# Nanobody substitutions against a pyridoxamine 5'-phosphate oxidase family protein

The target was a pyridoxamine 5'-phosphate oxidase family protein from Actinomycetes.

Target sequence: MTSPPFDIDAFLGRPLTARVATDGPTVRPVWFLWEEGAFWILTGPWTKLFHRVSAEPRLALVVDVCDIDTGLVRQVIARGRAELVPFDVARGRRKLVRYLGPDESRWDARFVHYLRDDPQARGTVWLRLTPSSLTAHDLSYAVLEDAESTPTLLNLNG

Starting nanobody, numbered sequentially rather than by an antibody scheme: DVQLQESGGGSVQAGGSLTLSCTASGLFVSYQPMGWYRQAPGKERELIATITDGGTTDYKDSVQGRFIITRDNTGDNTKSTVTLQMNRLKPEDTAVYYCNTLVPDSGEQTWGQGTRVTVSS

In silico complex, binder last:
Amino acid sequence: MTSPPFDIDAFLGRPLTARVATDGPTVRPVWFLWEEGAFWILTGPWTKLFHRVSAEPRLALVVDVCDIDTGLVRQVIARGRAELVPFDVARGRRKLVRYLGPDESRWDARFVHYLRDDPQARGTVWLRLTPSSLTAHDLSYAVLEDAESTPTLLNLNG
Amino acid sequence: DVQLQESGGGSVQAGGSLTLSCTASGLFVSYQPMGWYRQAPGKERELIATITDGGTTDYKDSVQGRFIITRDNTGDNTKSTVTLQMNRLKPEDTAVYYCNTLVPDSGEQTWGQGTRVTVSS
Repeated sequence: MTSPPFDIDAFLGRPLTARVATDGPTVRPVWFLWEEGAFWILTGPWTKLFHRVSAEPRLALVVDVCDIDTGLVRQVIARGRAELVPFDVARGRRKLVRYLGPDESRWDARFVHYLRDDPQARGTVWLRLTPSSLTAHDLSYAVLEDAESTPTLLNLNG
Repeated sequence: DVQLQESGGGSVQAGGSLTLSCTASGLFVSYQPMGWYRQAPGKERELIATITDGGTTDYKDSVQGRFIITRDNTGDNTKSTVTLQMNRLKPEDTAVYYCNTLVPDSGEQTWGQGTRVTVSS
């Protein structure tokens, strides 16, 4: 019963968007890292997310994919309490590698800004969510073969 | 929330100059990177110039050497003014020009209403 239907760490390692639900109701898309059994979301006082979790730290999030070409449908749903922890530049860089690729010389300078300056003076923090509940669903379905394909010659030998 | 106001658009003859201004307001807005986009009729909106809070600039090749982006963070972290000096304007520069901010942690962008620039031959 504890075995997940797919490799959760591999799934959450992809550069996917999480949809974060907070008190309200409100929901918003965010980039994230999945590390150390937790979701790490960059935030600060300039965001609505920061203010909402400061007032009410309970939140939920979903990360999902849906691919009509292959029928792949997978979801990870997490619930827990947000913790605001000091910003860590090294983790920030790993997030940017995830979403912008490994060649930092190609990064838009606007993203690099948050790695170089004094993030404490700007109020930059990590929102850390260590899930109290983590559920994975595989809802994948079969995609029918192309009915218009010419029948393949018998593959009797092989 | 961040709010943006563009101004300075108008009509000018080819070879002329215009200065666009964008006033941004909001908590910690002076730390947000800012940029100018433009959208010509029937075309996609394109990023043409960016500036960080530290003053680092970048330009699209089509405007490099003709357009200059500058920024004034008046010492108050709730306001920032960004200026786009446009020189040697061409009819191809005719577009609606948009100022924006980008929040890198989510890709959230805030846009102004746009200001129209028309360059006649």

However plausible they seem, all structures and binding effects here were computed, not measured.

## CDR2 and the target helix around H113

The first design carried T52M in CDR2, where the threonine only grazed target H113. The substitution was predicted to improve binding greatly. M52 packed against target R110, H113 and Y114, and binder F28 gained contact with target H51. The longer, flexible methionine probably reached a helical surface that threonine was too short to cover. This became the working design.

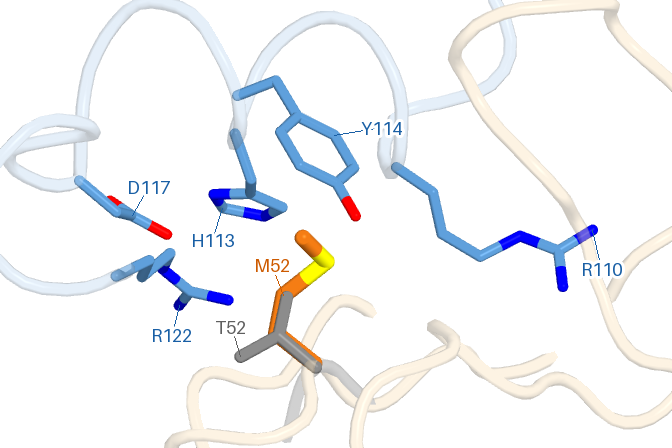
T52M with target R110, H113, Y114, D117 and R122, the old binder laid onto the new pose (old side chain gray, new one orange, target residues blue). Here and below, any dashes link polar atoms that lie close in one sampled model; the text follows the consensus of the predictions, so the two can differ.

## CDR3 and the surface around target W31 and F111

S106G removed the side chain of a CDR3 serine that made a backbone hydrogen bond to target W31. It was predicted to impair binding severely, and no reliable pose emerged. Glycine can still make backbone hydrogen bonds, so the cost may have come from loosening the loop. S106 stayed.

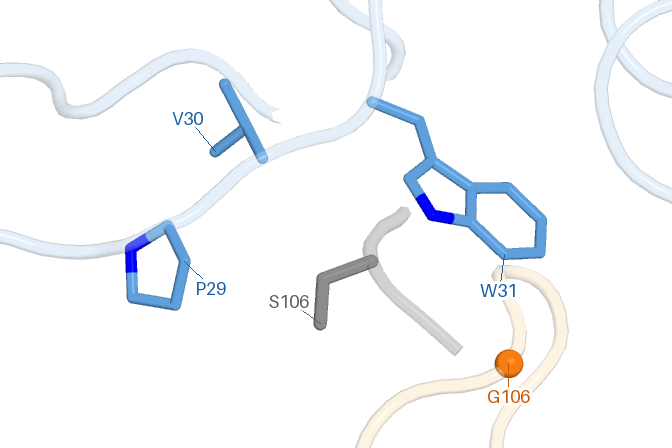
S106G with target P29, V30 and W31, the variant laid onto the earlier design's pose.

The next design put alanine at the same W31-bonded position, S106A. This was predicted to impair binding, though less than glycine. A106 lacked the hydrogen bond and only brushed target P29, V30 and T47. The pose shifted: binder L27 met target P45, and F28 traded target H51 for R122 and G123, while binder T50 lost target R110 and M52 lost Y114. Both results suggested that the serine, hydroxyl included, helped shape the loop for its bond to W31, and it was kept.

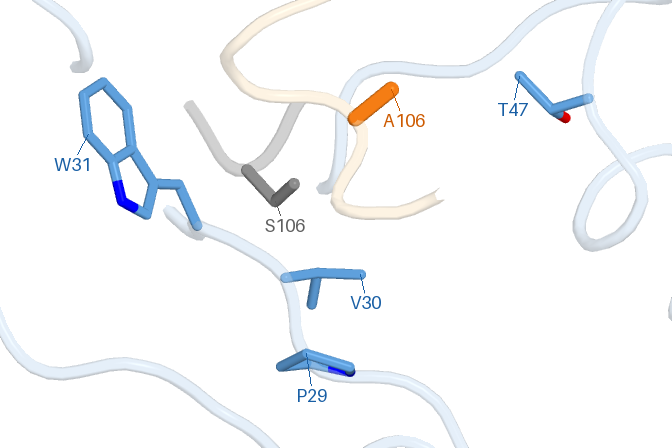
S106A with target P29, V30, W31 and T47.

L102I altered a CDR3 leucine that lay against target R110 and F111. Predicted binding was essentially unchanged. Isoleucine kept both contacts, and binder N100 gained a backbone hydrogen bond to target R110. Either branched hydrocarbon seemed to suit the phenyl ring and the aliphatic stem of the arginine. The working design retained L102.

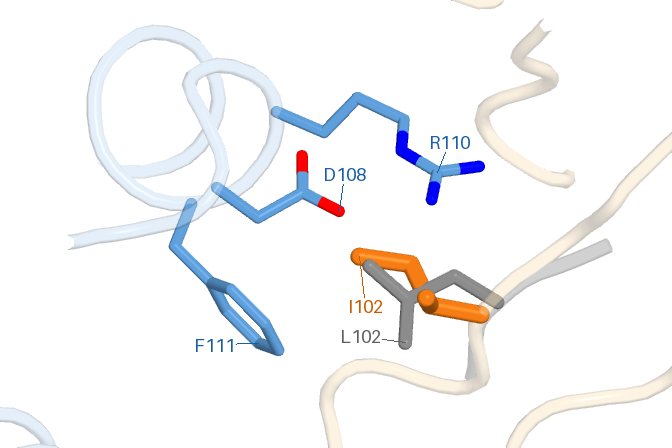
L102I with target D108, R110 and F111.

V103R replaced a valine that had no consistent contact with the target. The arginine was predicted to improve binding. It touched target T47 only lightly, while binder D105 gained packing on target W46. Arginine may have suited an exposed position better than valine, but these contacts did little to explain the gain. V103R joined the working design.

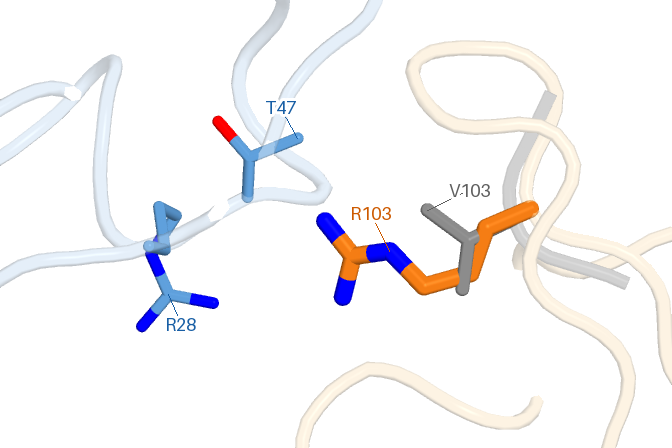
V103R with target R28 and T47.

G107S added a small side chain where the binder's glycine skimmed target W31 and F111. Binding was predicted to be strongly impaired. S107 packed on W31 and binder P104 reached F111, but binder F28 lost target T47 and D105 lost W46. The loop may have needed glycine's small size or backbone freedom to settle beside the aromatic rings. G107 was retained.

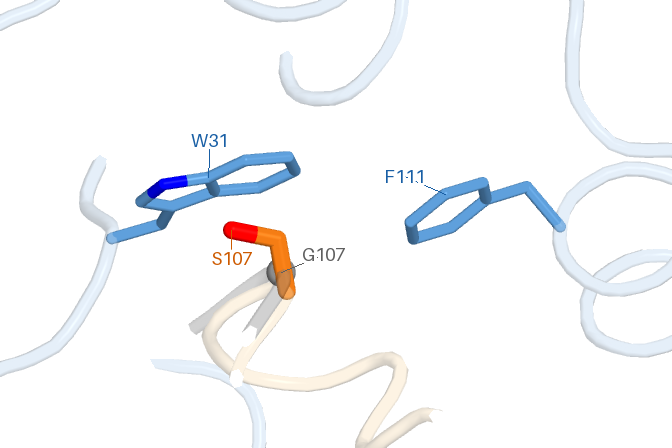
G107S with target W31 and F111.

One design combined T101D and D105Y. Binder T101 had slight contact with target R110, while D105 shared a backbone-to-backbone hydrogen bond with target W31 and rested on L42 and W46. The pair was predicted to impair binding heavily and gave no dependable pose. Tyrosine might have crowded the W31 site, or the new aspartate might have disturbed the loop; the effects could not be separated. Neither was carried forward.

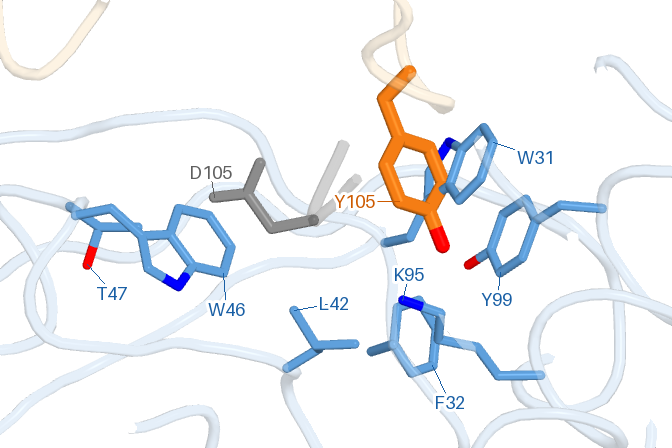
D105Y with target W31, F32, L42, W46, T47, K95 and Y99, the variant laid onto the earlier design's pose.

## CDR1 beside target R110

G35S changed a CDR1 glycine that lay at the edge of contact with target R110. The prediction was a large impairment of binding. Yet S35 packed on R110 and hydrogen-bonded to it, binder Y37 bonded to target D108, and binder T56 met target D117. Only the packing of binder L47 on D108 was lost, so the contacts did not account for the result. Serine may have intruded on space the arginine needed. The glycine stayed.

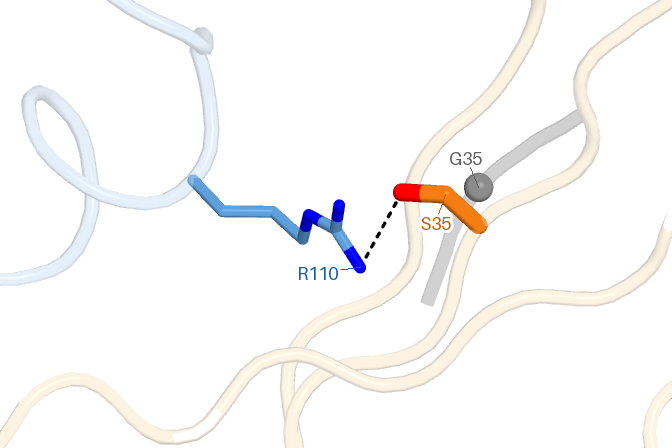
G35S with target R110.

## CDR3 between target W31 and Y114

D105W and G107M were introduced together, replacing the aspartate that bonded to target W31 and packed on L42 and W46, and the glycine that brushed W31 and F111. They were predicted to impair binding sharply, and the complex could not be modelled with confidence. Two bulky side chains may have overfilled the site, though neither could be blamed alone. Both were dropped.

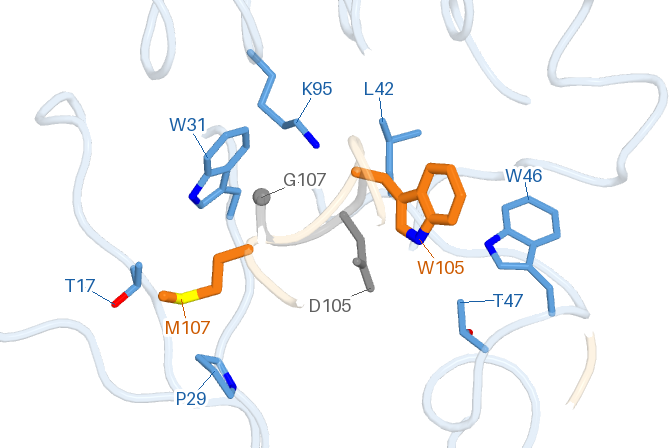
D105W and G107M with target T17, P29, W31, L42, W46, T47 and K95.

T101R came paired with P104L. The threonine lightly touched target R110, and the proline lay on target W46 and Y114. Together they were predicted to improve binding. R101 still only grazed R110, whereas L104 packed on F111 and Y114; neither L104 nor binder D105 now packed on W46. Leucine plausibly fitted the two aromatic rings better, but its contribution was not isolated. Both substitutions entered the working design.

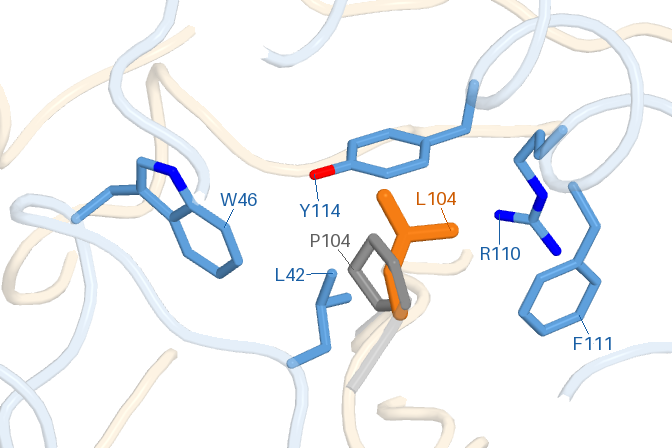
P104L with target L42, W46, R110, F111 and Y114.

## CDR1 and the target W46 loop

F28Y added a hydroxyl to the binder ring that rested on target W46, T47 and K48. It made no appreciable difference to predicted binding. Y28 kept W46 and T47 and exchanged the K48 packing for a hydrogen bond to target H51. The ring, common to both residues, probably did most of the work. F28 remained.

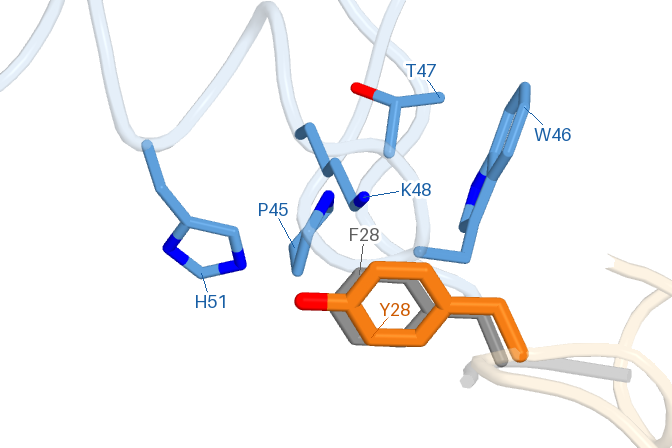
F28Y with target P45, W46, T47, K48 and H51.

## CDR3 positions 104 to 107

S106Q and G107W enlarged both the serine bonded to target W31 and the glycine beside W31 and F111. This design was predicted to impair binding greatly and had no convincing pose. Crowding was a possible cause, although the earlier single substitutions showed that even small changes here were costly. The working design stood.

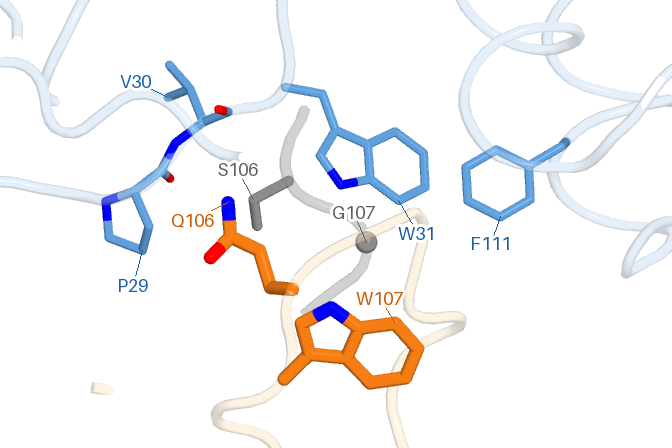
G107W and S106Q with target P29, V30, W31 and F111, the variant laid onto the earlier design's pose.

Another design joined D105G with G107N. The aspartate had bonded to target W31 and packed on L42, and the glycine had skimmed W31 and F111. Predicted binding was severely impaired, with no trustworthy pose. Moving the glycine two positions along may have changed the loop's preferred shape, but the substitutions' separate effects were unknown. Neither was kept.

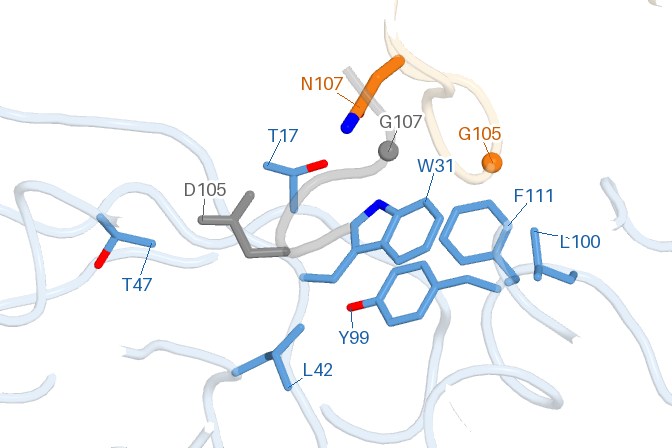
D105G and G107N with target T17, W31, L42, T47, Y99, L100 and F111, the variant laid onto the earlier design's pose.

S106K and G107E placed opposite charges at the serine bonded to target W31 and the glycine near W31 and F111. A major impairment of binding was predicted, and the pose was again uncertain. Long charged side chains probably suited this largely nonpolar surface poorly, and losing either original residue might have been enough. The pair was discarded.

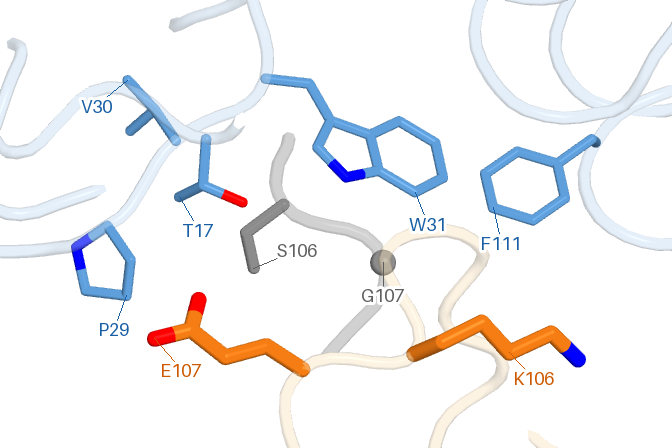
S106K and G107E with target T17, P29, V30, W31 and F111, the variant laid onto the earlier design's pose.

L104I changed the branching of the binder leucine that packed on target F111 and Y114. Binding was predicted to stay about the same. I104 held both contacts and added target L42, suggesting that the patch accepted either aliphatic shape. L104 was retained.

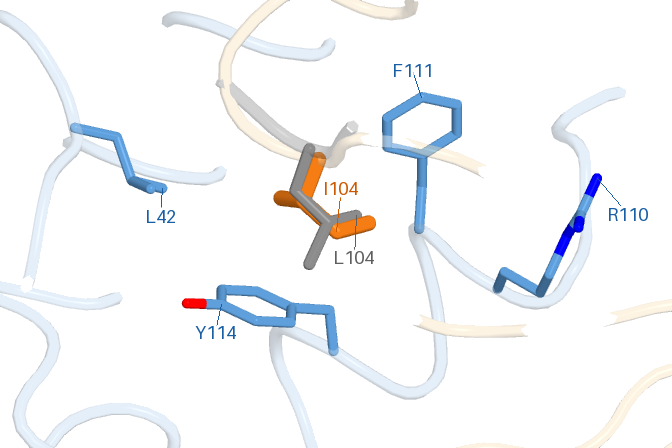
L104I with target L42, R110, F111 and Y114.

## The complex and the target's preferences

The best design carried T52M, T101R, V103R and P104L. It had a confidently modelled interface and was predicted to bind far better than the starting nanobody.

Final sequence: DVQLQESGGGSVQAGGSLTLSCTASGLFVSYQPMGWYRQAPGKERELIATIMDGGTTDYKDSVQGRFIITRDNTGDNTKSTVTLQMNRLKPEDTAVYYCNRLRLDSGEQTWGQGTRVTVSS

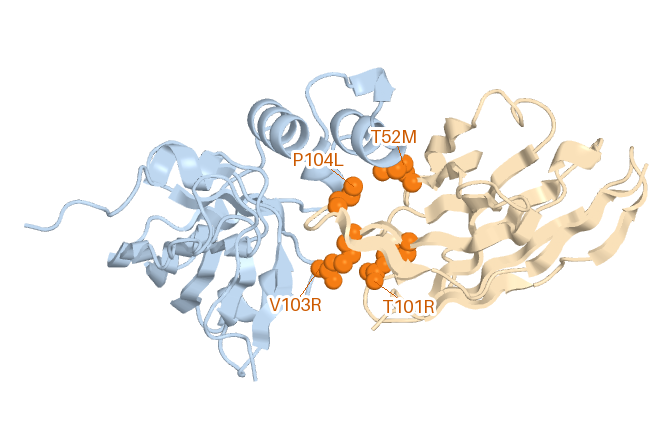
The whole final complex, target pale blue and binder pale orange, with side chains that differ from the start shown as orange spheres.

The predictions favored nonpolar cover of the target's R110 to Y114 helix: methionine at binder position 52, and leucine or isoleucine at 102 and 104. Against the target's W46 loop, they accepted phenylalanine or tyrosine at binder position 28. Arginine was favored at 103 and, alongside P104L, at 101, despite little direct contact. Polar contacts, not themselves tested by substitution, completed the modelled interface: binder D53 formed a salt bridge with target R122, and binder T56, D58 and N100 hydrogen-bonded to target D117, H113 and R110, respectively.

At target W31, the predictions favored keeping binder D105, S106 and G107, with the backbone hydrogen bonds of the first two, although D105 was only ever changed alongside another residue. They argued against replacing S106, even with something smaller, and against adding a side chain at G107 or G35, even a serine that made new contacts.